Variants of a minibinder against the RecR Toprim domain

The target was the Toprim domain of recombination protein RecR from Chloroflexus aurantiacus: TKICVVEEPLDVLAIERTGAYRGLYHVLHGHIAPLEGIYREDLKIEELLARVRSEPVQEVILATNPNTEGEATAFLLLRDLAPLGVRVTRPARGLP

The starting design was an 80-residue minibinder: GYEDLSALTPEELIKVILSRFANVEILPRQEGRPRLIVTAKKGKVKDALKLAISIKVILKDDYPNMEIIKKSDDKWLVIV

Predicted structure:
Amino acid sequence: TKICVVEEPLDVLAIERTGAYRGLYHVLHGHIAPLEGIYREDLKIEELLARVRSEPVQEVILATNPNTEGEATAFLLLRDLAPLGVRVTRPARGLP
Amino acid sequence: GYEDLSALTPEELIKVILSRFANVEILPRQEGRPRLIVTAKKGKVKDALKLAISIKVILKDDYPNMEIIKKSDDKWLVIV
């Protein structure tokens, strides 16, 4: 299966409206902002890692927002997901 | 489509993540350390620097000696 990772619940709706993705979602409920003191403990990251370890996840799609916080969050997630051996992708330049 | 981010080296991943805000050149490693020249895109100096610092914070346990060295108003040398 595929899991599309987003920052907030409303992001799920935005992606659903495109019609371009069919699959599961994981909502982090935030983004990391290290300079503002918002770290991985404030987000649903460990829950994502547990899903990837326990479910037949073939691909994780990082659909965080295209800003500095979203890119930092994507970077952290990639680092955490790499040891699990799952394929990690992100949408090319905006939503497909 | 989708970019595949699996199997990237640390410096390649940093380049991809910064690419929205900066043009990034990967330099030959020196003493085993990856090096990058980060040149902010027009109007993106603060964003590029903020993201580079965030990457350094994220990597502090793995790469505690990572450096961001200012070369000009819009350019940094990043040593991993």

All structures and binding outcomes described here came from a structure prediction model, and none was measured.

The site had two parts. The binder's N-terminal strand and the following loop ran along a target strand, making backbone hydrogen bonds to the target's Val88, Arg90 and Ala92. Next to this, the binder's two helices lay against the target helix bearing Glu71, Phe75 and Leu78, and the second of them also reached the target loop containing Pro34 and Leu35. Each variant was made from, and compared with, the best design so far, called the incumbent.

1. The first variant had asparagine in place of Ile17, a residue of the binder's first helix that rested against the target's Glu71 and Phe75. It was predicted to bind worse than the starting design. Asn17 still touched Phe75 and formed a hydrogen bond to the backbone of Glu71, but that bond probably did not repay the loss of nonpolar surface beside the ring.

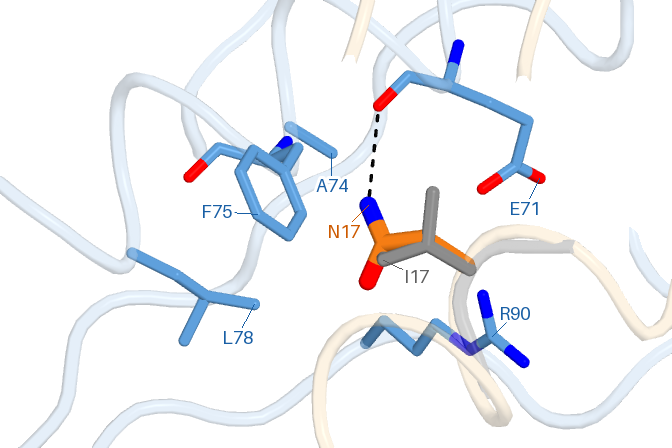
Asparagine (orange) in place of the binder's Ile17 (gray), with target residues in blue, including Glu71 and Phe75. These views use one predicted model apiece and draw its polar contacts as dashes; the text follows the consensus of the predictions, so the two can differ.

2. Glutamine went in place of the same Ile17, next to the target's Glu71 and Phe75. The edit was computed to be unfavorable. Gln17 kept only the Phe75 contact, suggesting that a longer amide was also a poor substitute for hydrocarbon here.

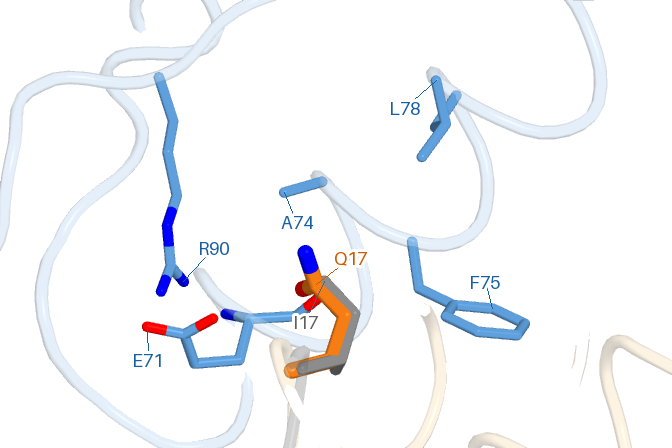
Glutamine in place of Ile17, beside the target's Glu71, Ala74 and Phe75.

3. Methionine in place of Ile17 offered the target's Glu71 and Phe75 a flexible, nonpolar side chain. By the model, this variant was less likely to bind. Met17 kept both contacts and also reached the target's Ala74, so hydrophobicity alone seemed insufficient. The compact, branched shape of isoleucine may have fitted with less cost in side-chain freedom.

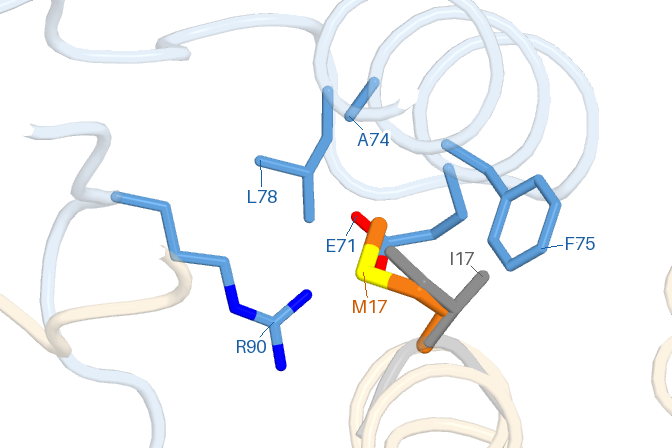
Methionine in place of Ile17, with the target's Glu71, Ala74 and Phe75.

4. In the binder's first strand, isoleucine went in place of Glu3, which lay against the target's Arg90 and shared a backbone hydrogen bond with it. The variant was predicted to bind better and became the incumbent. Ile3 preserved the hydrogen bond, while its packing moved to the target's Ala92. Beta-branched residues favor extended backbones, so the edit may have steadied the strand pairing as well as adding a nonpolar contact.

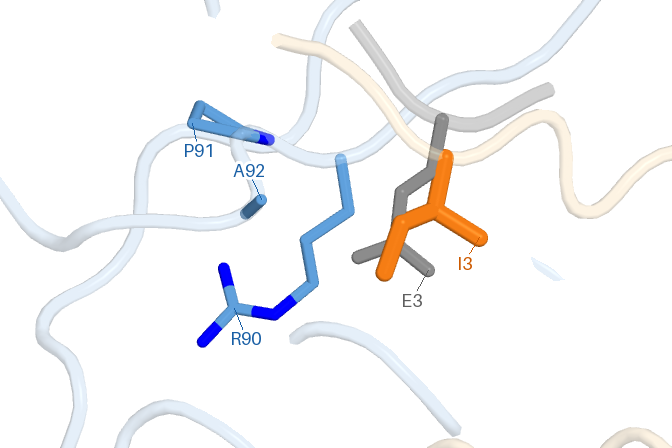
Isoleucine in place of Glu3, alongside the target's Arg90, Pro91 and Ala92.

5. Phenylalanine was put in place of Ile55, which met the target's Phe75 from the binder's second helix. This was computed to be unfavorable. Phe55 still touched Phe75, but the binder's Ile17 no longer did, as though the larger ring had crowded out a useful neighbor.

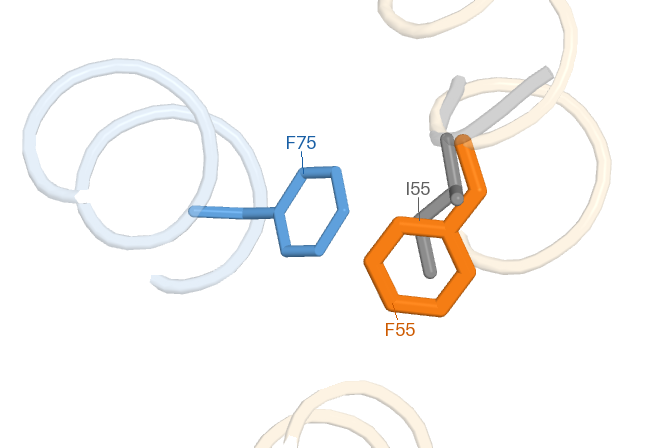
Phenylalanine in place of Ile55, next to the target's Phe75.

6. The next variant carried asparagine in place of Leu13, a first-helix residue in contact with the target's Phe75 and Leu78. It was more likely to bind, by the model, and Asn13 joined Ile3 in the incumbent. Asn13 touched only Leu78, but the binder's Ser6 now nestled against the target's Arg87 and Val88 and gained a backbone hydrogen bond to Val88. The benefit may therefore have been indirect, with the smaller residue letting that binder loop settle onto the target strand.

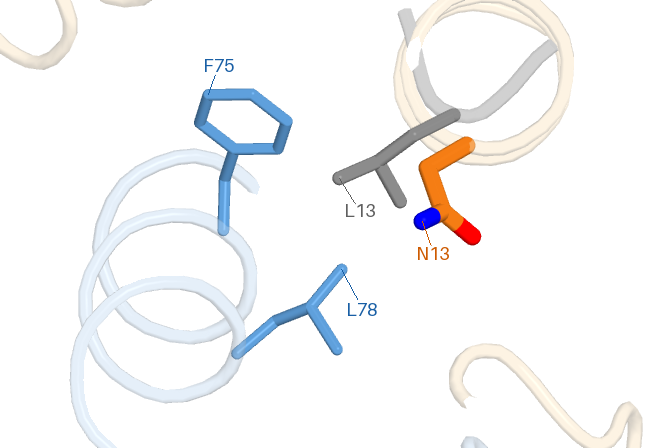
Asparagine in place of Leu13, with the target's Phe75 and Leu78.

7. Lysine went in place of Ile17, which still lay against the target's Glu71 and Phe75. The variant was predicted to bind far worse. The model could not place the binder with confidence, so there were no contacts to interpret. Burying a charge beside Phe75 plausibly cost more than any attraction to Glu71 could return.

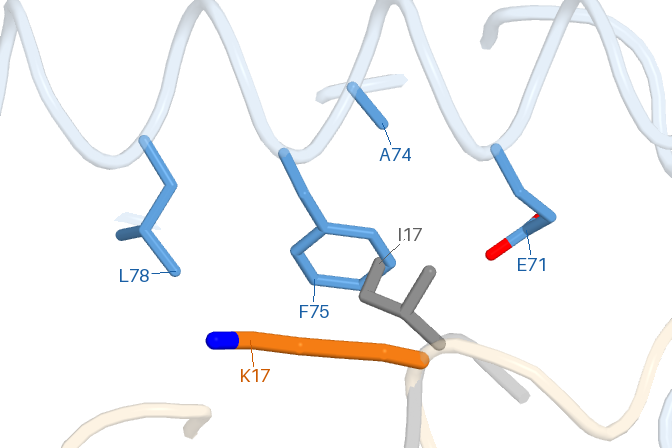
Lysine in place of Ile17, shown with the target's Glu71, Phe75 and Leu78.

8. Glutamine was tried in place of Ser6, the binder loop residue that touched the target's Arg87 and was hydrogen-bonded to the backbone of its Val88. The edit was computed to be strongly unfavorable. Gln6 kept the backbone-to-backbone bond but gave up serine's other contacts, reaching instead to the target's Ala82. A short hydroxyl side chain apparently suited this close approach much better than a long amide.

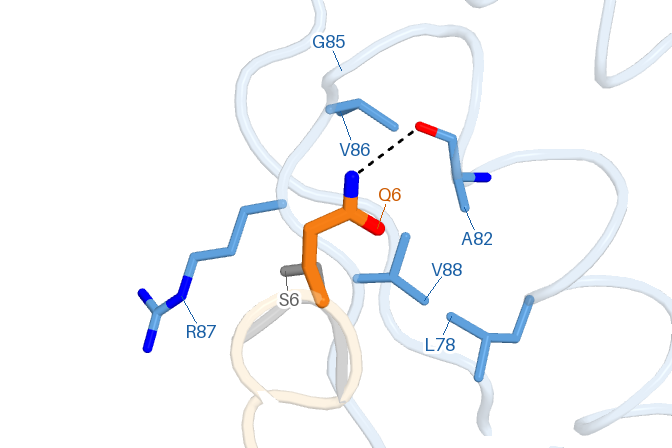
Glutamine in place of Ser6, near the target's Ala82, Arg87 and Val88.

9. At the binder's N-terminus, isoleucine went in place of Gly1, whose backbone was hydrogen-bonded to that of the target's Ala92. The model rated this variant less likely to bind. Ile1 retained the bond and added packing against Ala92, so the contacts did not explain the decline.

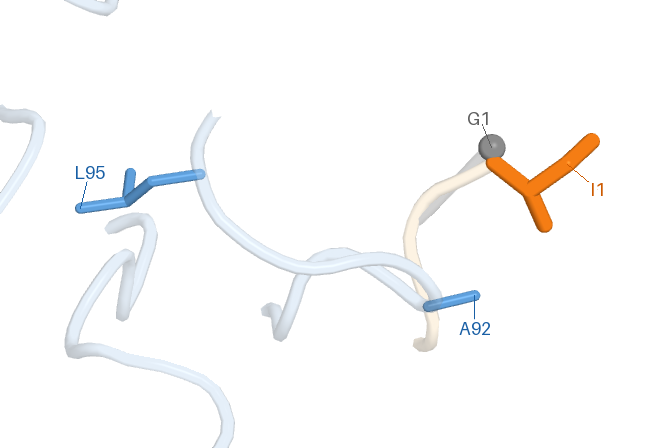
Isoleucine in place of Gly1, with the target's Ala92 and Leu95.

10. Histidine was put in place of Leu59, a second-helix residue bordering the target's Phe75. The variant was predicted to bind worse. His59 maintained the contact, but its polar ring was presumably a poorer partner for phenylalanine than leucine had been.

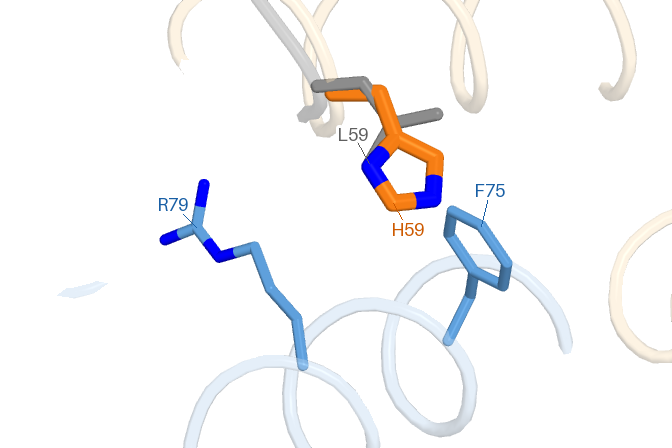
Histidine in place of Leu59, beside the target's Phe75 and Arg79.

11. Two edits came together in the binder's second helix: leucine in place of Ile53, which touched the target's Leu35, and tyrosine in place of Val57, which touched its Pro34. The pair was computed to be favorable, and both passed into the incumbent. Each new residue kept the old contact, Tyr57 also reached the target's Tyr39, and the binder's Ile58 gained packing against the target's Arg79. Wider aromatic coverage of the loop and leucine's greater helix propensity were both plausible contributors, but neither edit was tested alone.

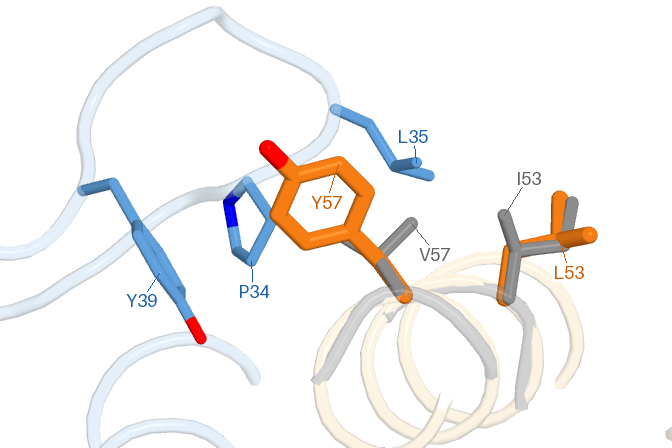
Leucine in place of Ile53 and tyrosine in place of Val57, with the target's Pro34, Leu35 and Tyr39.

12. Tyrosine went in place of Leu5, a binder loop residue that sat against the target's Leu78 and Arg90 and paired with the backbone of its Val88. By the model, the variant was much less likely to bind. Tyr5 kept these contacts and added packing on Val88, but the binder's Ser6 lost its own packing and backbone-to-backbone bond there. The bulky ring probably pried the loop away from the strand.

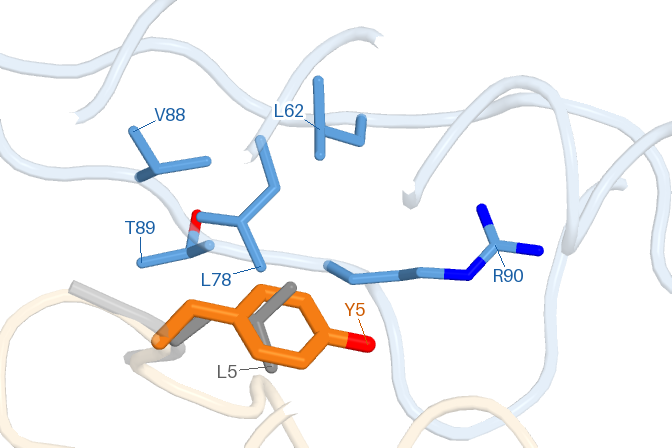
Tyrosine in place of Leu5, among the target's Leu78, Val88 and Arg90.

13. Methionine was tried in place of Leu53, which leaned on the target's Leu35. Predicted binding was essentially unchanged, and the incumbent kept leucine. Met53 made the same contact, suggesting some tolerance for nonpolar side chains of different shape.

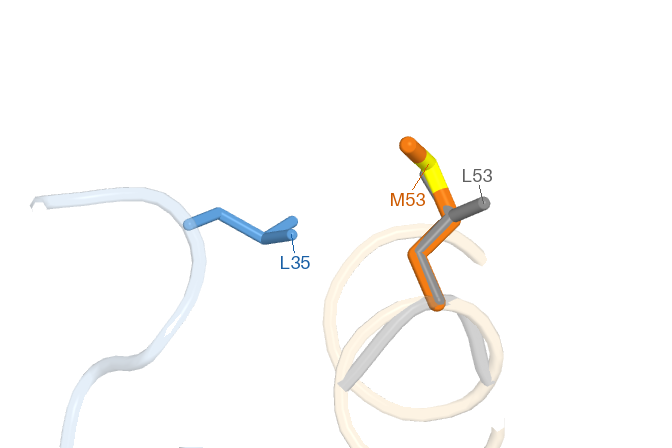
Methionine in place of Leu53, next to the target's Leu35.

14. Lysine was put in place of Ile58, a second-helix residue surrounded by the target's Ile32, Ala72, Phe75, Leu76 and Arg79. This variant was predicted to bind far worse. Lys58 touched only the target's Pro34, and the binder's Leu53, Ser54 and Tyr57 lost their contacts with Leu35 or Pro34. A salt bridge from the binder's Asp62 to Arg79 did not compensate. The largely hydrophobic pocket seemed to exclude the charge, shifting the helix.

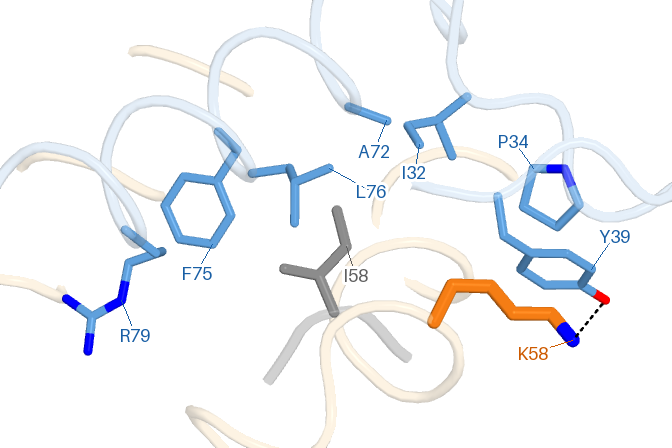
Lysine in place of Ile58, with the target's Ile32, Pro34, Phe75, Leu76 and Arg79.

15. Histidine went in place of Phe21, a binder loop residue lying against the target's Asn67 and Thr68. The edit was computed to be about neutral and was not carried forward. His21 met the same residues, so this polar edge of the site appeared to accept either ring.

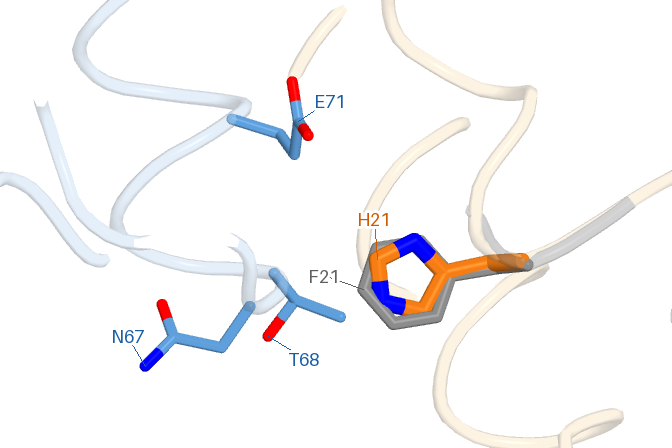
Histidine in place of Phe21, beside the target's Asn67 and Thr68.

16. Proline in place of Ser54, which touched the target's Pro34, was combined with lysine in place of Ile58, which filled the pocket by the target's Phe75 and Leu76. The combination was computed to be strongly unfavorable, and no reliable bound arrangement emerged. Proline may have distorted the binder's helix, but lysine alone had already caused a large predicted loss, leaving proline's share uncertain.

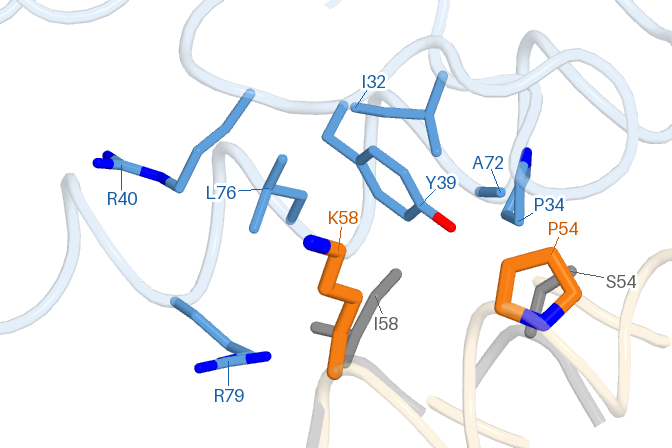
Proline in place of Ser54 and lysine in place of Ile58, with the target's Ile32, Pro34, Leu76 and Arg79.

The best design overall was variant 11, carrying Ile3, Asn13, Leu53 and Tyr57: GYIDLSALTPEENIKVILSRFANVEILPRQEGRPRLIVTAKKGKVKDALKLALSIKYILKDDYPNMEIIKKSDDKWLVIV

It was predicted to bind far better than the starting design, and its interface was modelled with confidence.

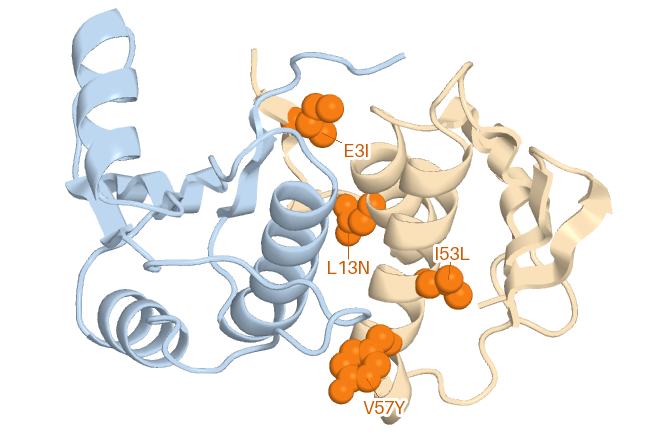
The final complex, with the target pale blue, the binder pale orange and the side chains that differ from the start as orange spheres.

Along the target strand, the predictions favored close backbone pairing, supported on the binder by glycine at position 1, beta-branched isoleucine at 3, leucine at 5, a small serine at 6 and asparagine nearby at 13. Around the target's Phe75 they favored branched aliphatic side chains: the binder's Ile17, Ile55 and Leu59, with Ile58 filling the adjoining pocket. Over the target loop they preferred the binder's Leu53 and Tyr57 as a pair, and they tolerated methionine at 53, as they did histidine at 21 on the polar edge. They weighed most heavily against lysine at binder positions 17 and 58 and added bulk at 5 and 6, and also against polar residues at 17 and 59 or a large ring at 55. An extra contact was no guarantee of better predicted binding, particularly when it came at a neighbor's expense.